# Reading a nanobody interface on a Rieske protein

A phenylalanine on a strand, with aliphatic and acidic residues around it, marks the site in question on the Rieske (2Fe-2S) protein of an Omnitrophica bacterium. The binder is a 113-residue nanobody. Every structure and binding outcome here is a computed prediction, with no measured affinity behind it.

Target sequence: MPEYIPVFDVQDLPEEGLKALEVNGRAILIGRVNHQLVAFLDRCPHAAKPLKIGKLRGTELKCAWHGWTFDVLTGKSVPDHPAFRLTQYPVKIEGSKVLIIPPEPPQTSSL

Starting nanobody: QVQLQESGGGLVQPGGSLRLSCAASGTIVSENLMGWYRQAPGKERELVASINSEDIRVYAESVEGRFTISRDNVKNTLYLQMNSLKPEDTAMYYCRDLDTDSWGQGTQVTVSS

Backbone model:
């Protein structure tokens, strides 16, 4: 059963918005949007490019490459295309700590 | 009583490397969420890297690929290996035990051409 693990202090997150971090070898956008915690892979599921330079308006993040929009609370594209959703990670606060069920580390080649 | 003492800072040229150490007593580095923070003049203190008891590592985007957090459980010491240093890495660097909310005194890193 995957477990929540503490990764940093709640004070290290912005009050509203997203912060780009590397967690367990993966580029993650994490923060608060509409007063809710979110964490997701910093990778547009359509363009395979970073989302961190995109524009967030309300709960909708627009990818800078092809203009696809994603709802960061649900992970769904807008309009919804089920093959193209954000890779989300469970996140919560306990005390002063932010906890996440972390991404798996990048796959390594064993050649 | 928790004590954290940083060392290893100094003056280095851009592109150079430094390894910071944080010797801990009164706490167990391998069991706690540990972190490195930095504060440049006129800026707020910011998280640089953290490591928890399961070796899950977090890095600020600005240092990704250049810095490595690690620890030596026998010596009860936290490390920060800093490679490819840039002038913007110039700051006072602090060790923090996030479980006890304890801070070290800091060690200065200065990167200048």
């Amino acid at each position: 059963m995957p477990e929540y693990i503490p990764v940093f202090d709640v004070q290290d997150l912005p009050e509203e918005g997203l912060k780009a971090l590397e967690v367990n070898g993966r580029a993650i956008l994490i923060g608060r949007v509409n007063h809710q915690l979110v964490a997701f892979l910093d990778r547009c599921p359509h363009a395979a490019k970073p989302l961190k330079i995109g524009k967030l308006r309300g709960t909708e993040l627009k990818c800078a490459w092809h203009g696809w929009t994603f709802d960061v609370l649900t992970g769904k594209s807008v309009p919804d295309h089920p093959a193209f959703r954000l890779t989300q990670y469970p996140v919560k606060i306990e005390g002063s700590k932010v906890l996440i069920i972390p991404p798996e580390p990048p796959q390594t080649s064993s050649l | 009583q928790v004590q954290l003492q940083e060392s290893g800072g100094g003056l280095v040229q851009p592109g150079g490397s430094l390894r910071l150490s944080c010797a801990a007593s009164g706490t167990i580095v391998s069991e706690n969420l540990m972190g490195w923070y930095r504060q440049a003049p006129g800026k707020e203190r910011e998280l640089v890297a953290s490591i928890n008891s399961e070796d899950i590592r977090v890095y600020a985007e600005s240092v990704e690929g250049r810095f490595t957090i690690s620890r030596d459980n026998v010596k009860n010491t936290l490390y920060l290996q800093m490679n490819s240093l840039k002038p913007e890495d110039t700051a006072m660097y602090y060790c923090r035990d996030l479980d006890t909310d304890s801070w070290g005194q800091g060690t200065q890193v200065t990167v200048s051409s």

Residues are numbered sequentially along each chain, not by an antibody scheme. Each candidate carries one mutation in the nanobody and is compared with the template, the best design up to that point.

## Candidate 1

Q: What happens on changing tyrosine 59 to asparagine in CDR2?

A: Predicted affinity falls sharply. In the template, Tyr59 lies against the target's Glu22, and their backbones share a hydrogen bond. The candidate has no reliable docked position, perhaps because asparagine is too short to cover the glutamate.

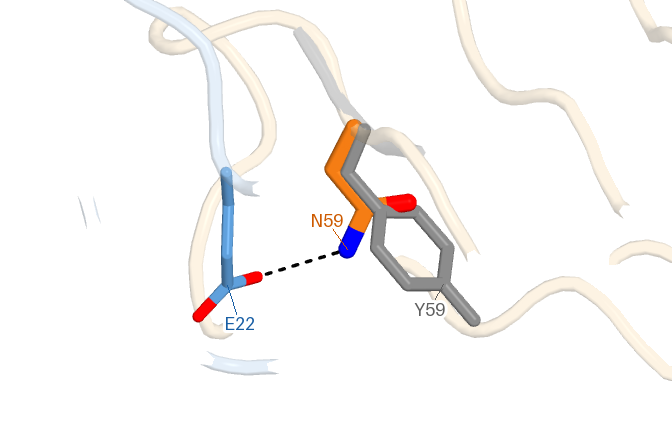
Tyrosine 59 to asparagine beside Glu22, with the old side chain gray, the new one orange and the target blue. Here and below, any dashes link polar atoms that lie close in one sampled model; a bond that most other predictions lack is treated as absent in the text.

## Candidate 2

Q: How does valine 58 to tyrosine, in CDR2, fare?

A: The modelled interaction gets much weaker. Val58 nestles among the target's Val7, Phe8, Leu21 and Val23. No convincing complex forms with tyrosine, whose ring is probably too big for this hydrophobic pocket.

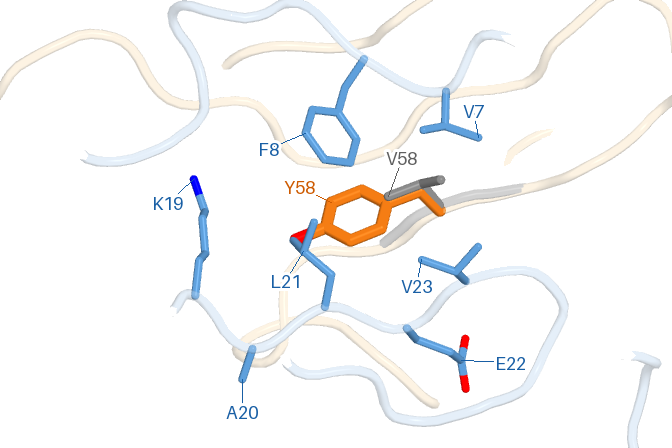
Valine 58 to tyrosine, with target residues including Val7, Phe8, Leu21 and Val23.

## Candidate 3

Q: What follows from aspartate 99 to glutamate in CDR3?

A: Predicted binding is greatly reduced. Asp99 forms a salt bridge with the target's Lys97. Glutamate offers the same charge on a longer arm, yet its complex cannot be modelled with confidence, so charge matching alone is not enough.

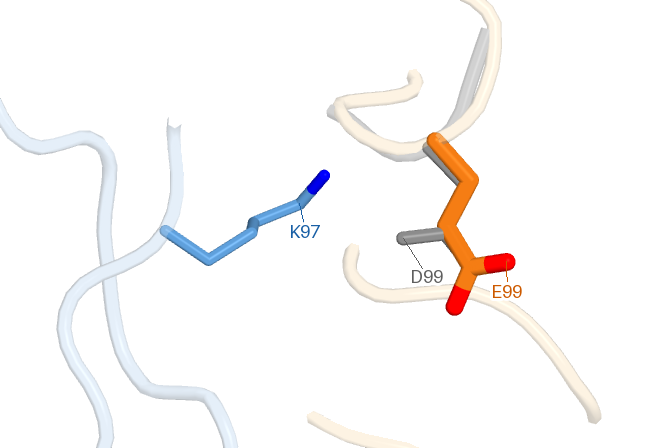
Aspartate 99 to glutamate, shown with the target's Lys97.

## Candidate 4

Q: What is the effect of leucine 33 to tyrosine in CDR1?

A: It is predicted to diminish binding severely. Leu33 rests on the target's Pro6, Val7, Phe8 and Lys97. Tyrosine leaves the docking uncertain, suggesting that a rigid ring cannot fit where the branched chain does.

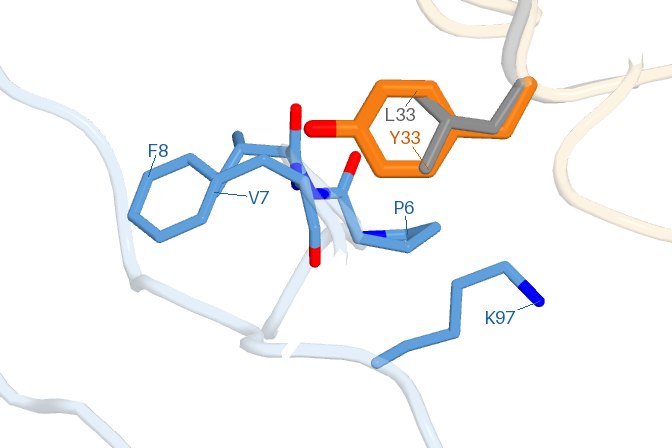
Leucine 33 to tyrosine, with Pro6, Val7, Phe8 and Lys97 of the target.

## Candidate 5

Q: What does aspartate 101 to asparagine do in CDR3?

A: Predicted affinity rises, and this candidate becomes the template. Neither residue keeps a lasting contact with the target, so contacts do not explain the gain. Shedding a negative charge may help near an acidic site, or may alter the loop's shape.

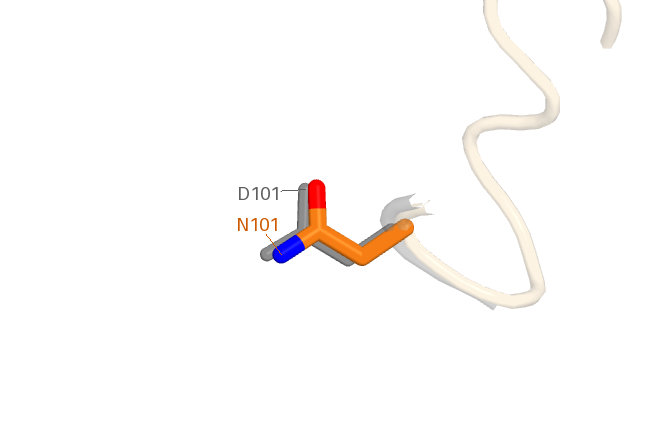
Aspartate 101 to asparagine, with no target residue near enough to draw.

## Candidate 6

Q: How does tyrosine 59 to tryptophan compare?

A: Predicted binding is much reduced. Trp59 keeps both the backbone hydrogen bond and the packing with the target's Glu22, leaving the loss unexplained by contacts. The double ring may simply be awkward to accommodate.

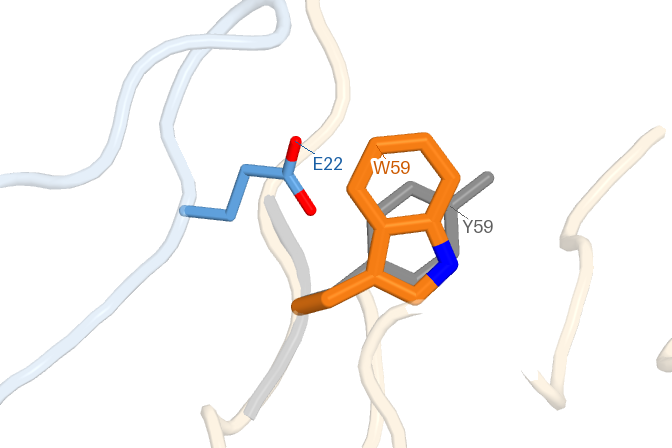
Tyrosine 59 to tryptophan next to the target's Glu22.

## Candidate 7

Q: What comes of arginine 96 to glutamate in CDR3?

A: Predicted affinity falls steeply. Arg96 makes a salt bridge to the target's Asp9. Glutamate would put two negative charges face to face, a likely reason why no dependable binding mode emerges.

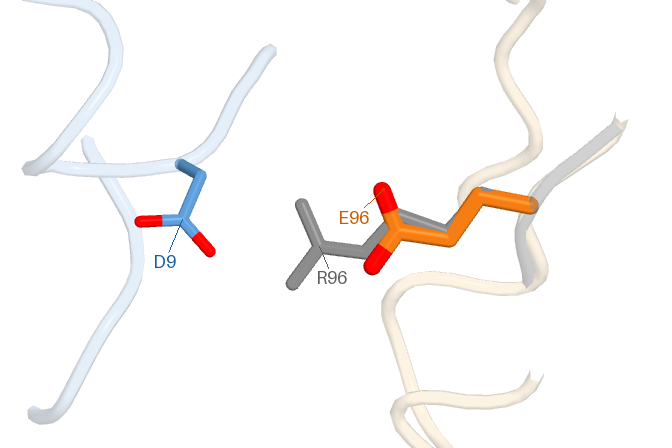
Arginine 96 to glutamate, shown with the target's Asp9.

## Candidate 8

Q: What happens with valine 58 to isoleucine?

A: The modelled interaction gets far weaker. Isoleucine is hydrophobic and branched like valine, with one more carbon, yet the nanobody no longer docks convincingly. The pocket between the target's Val7, Phe8, Leu21 and Val23 seems to have no spare room.

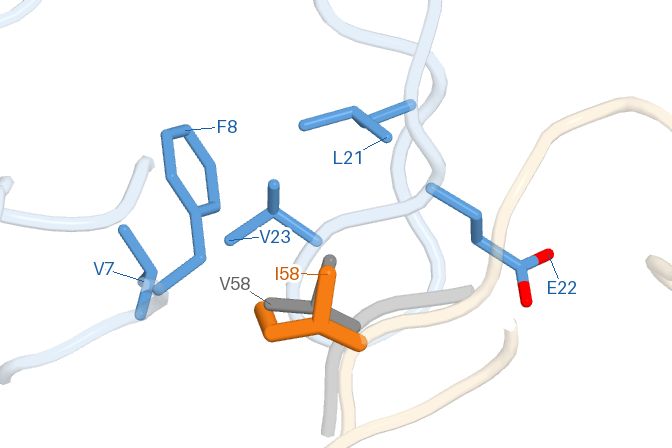
Valine 58 to isoleucine, with the target's Val7, Phe8, Leu21, Glu22 and Val23.

## Candidate 9

Q: How does aspartate 99 to glutamine fare?

A: Predicted binding is improved, and the mutation joins Asn101 in the template. The salt bridge to the target's Lys97 disappears, and Gln99 gains no persistent contact in exchange. Since the similarly sized glutamate fares badly, albeit on an earlier template, neutrality may suit this position. An exposed salt bridge can be worth little, because water already satisfies both charges.

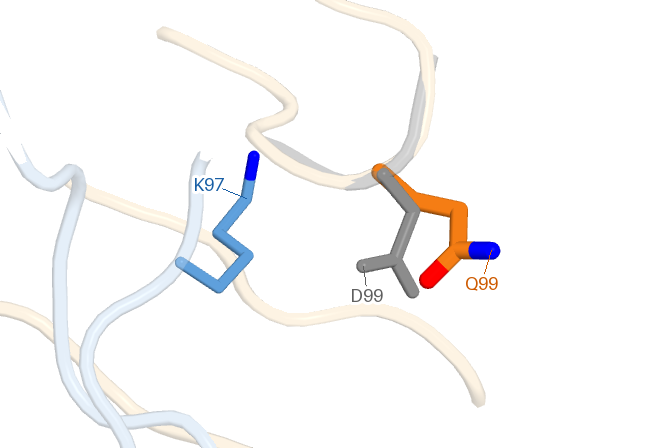
Aspartate 99 to glutamine, shown with the target's Lys97.

## Candidate 10

Q: What is the effect of arginine 96 to lysine?

A: It is predicted to diminish binding greatly. Arg96 both leans on the target's Asp9 and pairs with its charge. Lysine is also positive but yields no trustworthy complex, so arginine's reach and forked hydrogen-bonding tip probably matter.

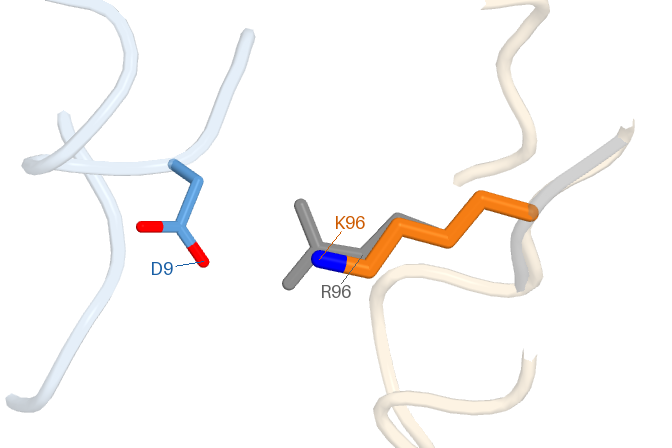
Arginine 96 to lysine, with the target's Asp9.

## Candidate 11

Q: What follows from tyrosine 59 to phenylalanine?

A: Predicted binding is essentially unchanged, and the template keeps tyrosine. Phe59 preserves the packing and backbone hydrogen bond with the target's Glu22. The hydroxyl group appears to be dispensable.

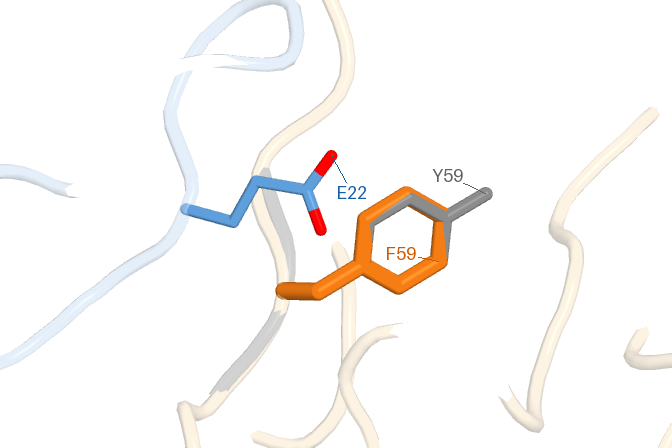
Tyrosine 59 to phenylalanine beside the target's Glu22.

## Candidate 12

Q: What does valine 58 to tyrosine do now that the template carries Gln99 and Asn101?

A: Predicted affinity again falls a long way. Valine's fit against the target's Val7, Phe8, Leu21 and Val23 gives way to an uncertain placement. The CDR3 mutations apparently cannot offset crowding in this pocket.

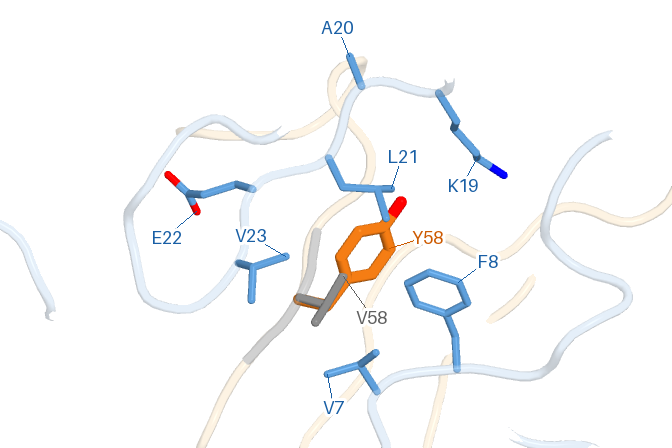
Valine 58 to tyrosine, drawn with target residues including Val7, Phe8, Leu21 and Val23.

## Candidate 13

Q: What comes of glutamate 54 to lysine in CDR2?

A: The mutation is predicted to boost binding and is carried forward. Glu54 only grazes the target's Ile5, whereas Lys54 packs against it, as lysine's long hydrocarbon stem allows. Charge reversal may help too, since Glu54 lies near the target's like-charged Glu3 in the starting design.

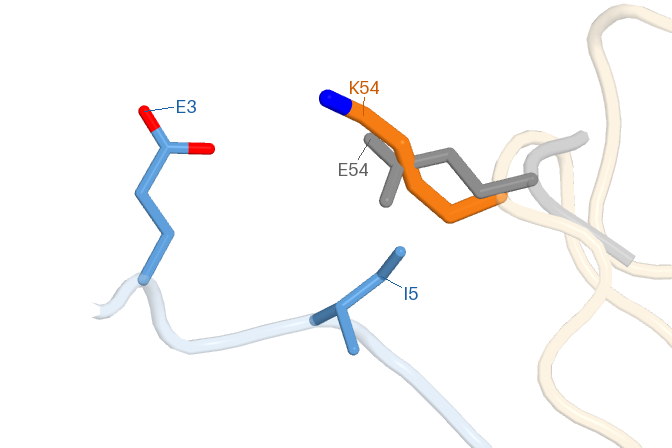
Glutamate 54 to lysine, with the target's Glu3 and Ile5.

## Candidate 14

Q: How does arginine 57 to proline, in CDR2, compare?

A: The modelled interaction gets much weaker. Arg57 hydrogen-bonds to the target's Asn24, backbone to backbone. Proline lacks an amide hydrogen and constrains the chain, either of which could explain why no credible docking remains.

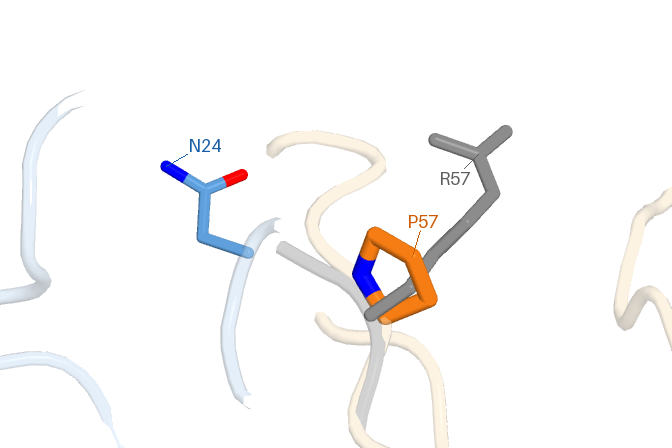
Arginine 57 to proline, shown with the target's Asn24.

## Candidate 15

Q: What happens with tyrosine 59 to arginine?

A: Predicted affinity stays about level, so the template stands. Arg59 retains the backbone bond and packing with the target's Glu22 and adds a salt bridge, without net benefit. The position seems to accept a single ring or a long chain, but not a short amide or a double ring.

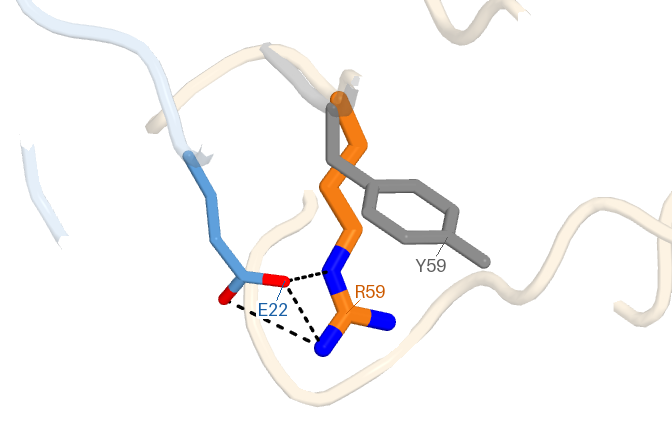
Tyrosine 59 to arginine next to the target's Glu22.

## Candidate 16

Q: What is the effect of aspartate 55 to tyrosine in CDR2?

A: Predicted binding is reduced. Neither residue holds a contact with the target, but packing on the target's Ile5 passes from the nanobody's Asn52 to its Ile56, hinting at a shifted loop. Removing an acidic residue does not always help.

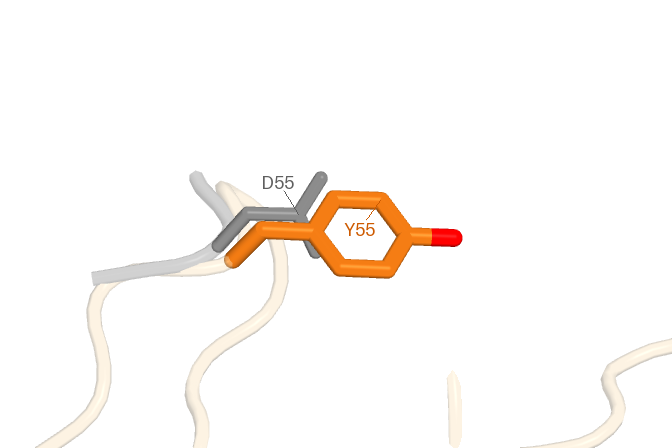
Aspartate 55 to tyrosine, with no target residue close enough to show.

## Candidate 17

Q: How does valine 58 to asparagine fare?

A: Predicted affinity falls heavily, and the complex becomes unreliable. Asparagine is near valine in size, but would bury a polar amide among the target's Val7, Phe8, Leu21 and Val23. The pocket appears to select for both shape and hydrophobicity.

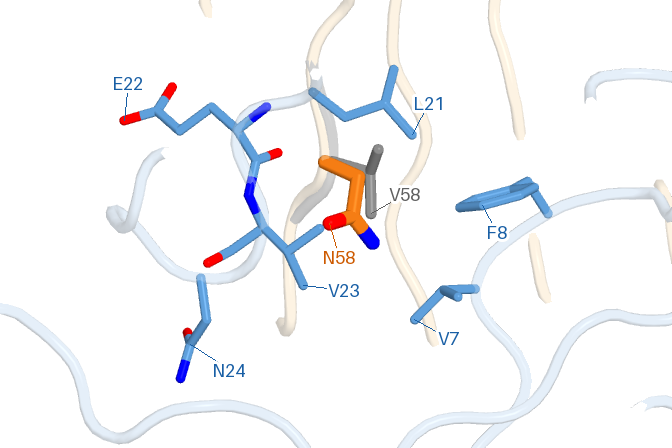
Valine 58 to asparagine, with the target's Val7, Phe8 and Leu21 through Asn24.

## Candidate 18

Q: What follows from leucine 33 to phenylalanine?

A: The modelled interaction gets far weaker. Phe33 still touches the target's Pro6 but loses Val7, Phe8 and Lys97. The nanobody's framework residues Tyr37 and Leu47 also let go of the target's Asp12, and its Arg96 ends up near the positive Lys97 of the target. The ring seems to push the whole binder out of position.

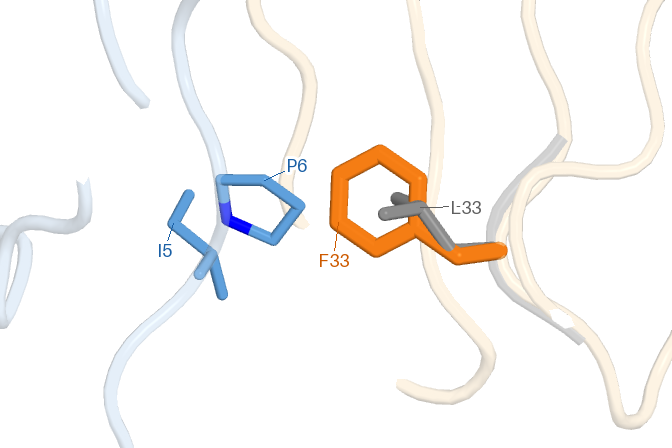
Leucine 33 to phenylalanine, with the target's Ile5 and Pro6.

## Candidate 19

Q: What does arginine 96 to tyrosine do?

A: Predicted binding is sharply reduced. Tyrosine cannot reproduce arginine's salt bridge with the target's Asp9, and the candidate finds no well-defined position. Bulk and a hydroxyl appear to be a poor substitute for arginine's charged tip.

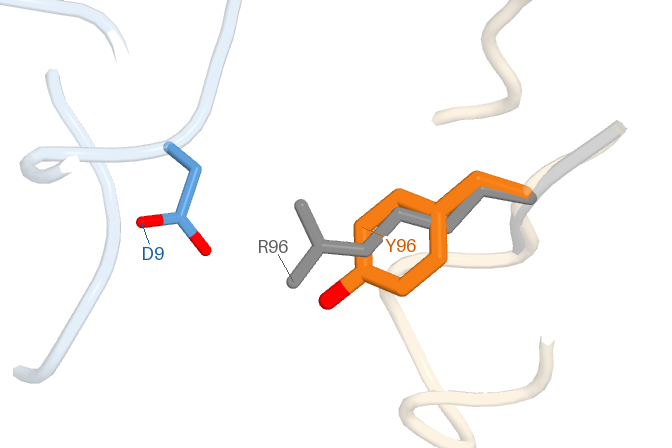
Arginine 96 to tyrosine, shown with the target's Asp9.

## The resulting design

The best design is candidate 13, which combines aspartate 101 to asparagine, aspartate 99 to glutamine and glutamate 54 to lysine. Its predicted binding is greatly improved over the start, and its interface is modelled with confidence.

Final sequence: QVQLQESGGGLVQPGGSLRLSCAASGTIVSENLMGWYRQAPGKERELVASINSKDIRVYAESVEGRFTISRDNVKNTLYLQMNSLKPEDTAMYYCRDLQTNSWGQGTQVTVSS

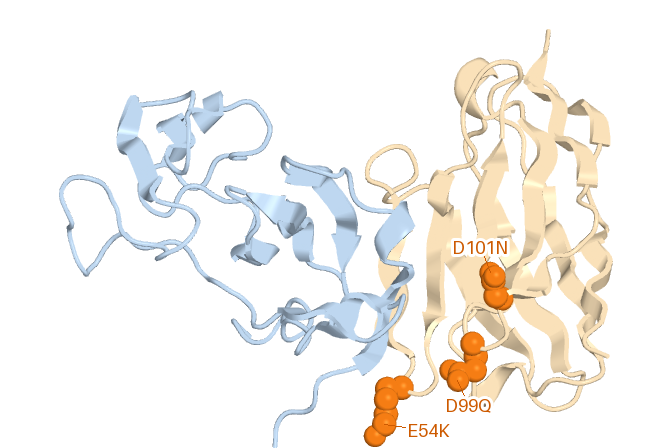
The whole final complex, with the target pale blue, the nanobody pale orange and the mutated side chains as orange spheres.

## What this target wants

The predictions favor compact aliphatic side chains around the target's Phe8: valine at nanobody position 58 and leucine at 33. They also favor arginine at 96, facing the target's Asp9, and a position 57 that preserves backbone bonding to the target's Asn24. Against the target's Glu22, position 59 can be tyrosine, phenylalanine or arginine.

Other contacts persist but are untested by mutation. The nanobody's Ser50 and Asn52 bond to the target's backbone, Tyr37 and Leu47 meet the target's Asp12, Leu98 rests on its Phe8 and Asp9, and Glu61 pairs with its Lys52.

The predicted gains come from replacing acidic residues at the margins, with lysine at 54 and neutral amides at 99 and 101. The models argue against rings at 33, larger or polar residues at 58, and even lysine at 96. They also disfavor tyrosine at 55, proline at 57, asparagine or tryptophan at 59, and glutamate at 99.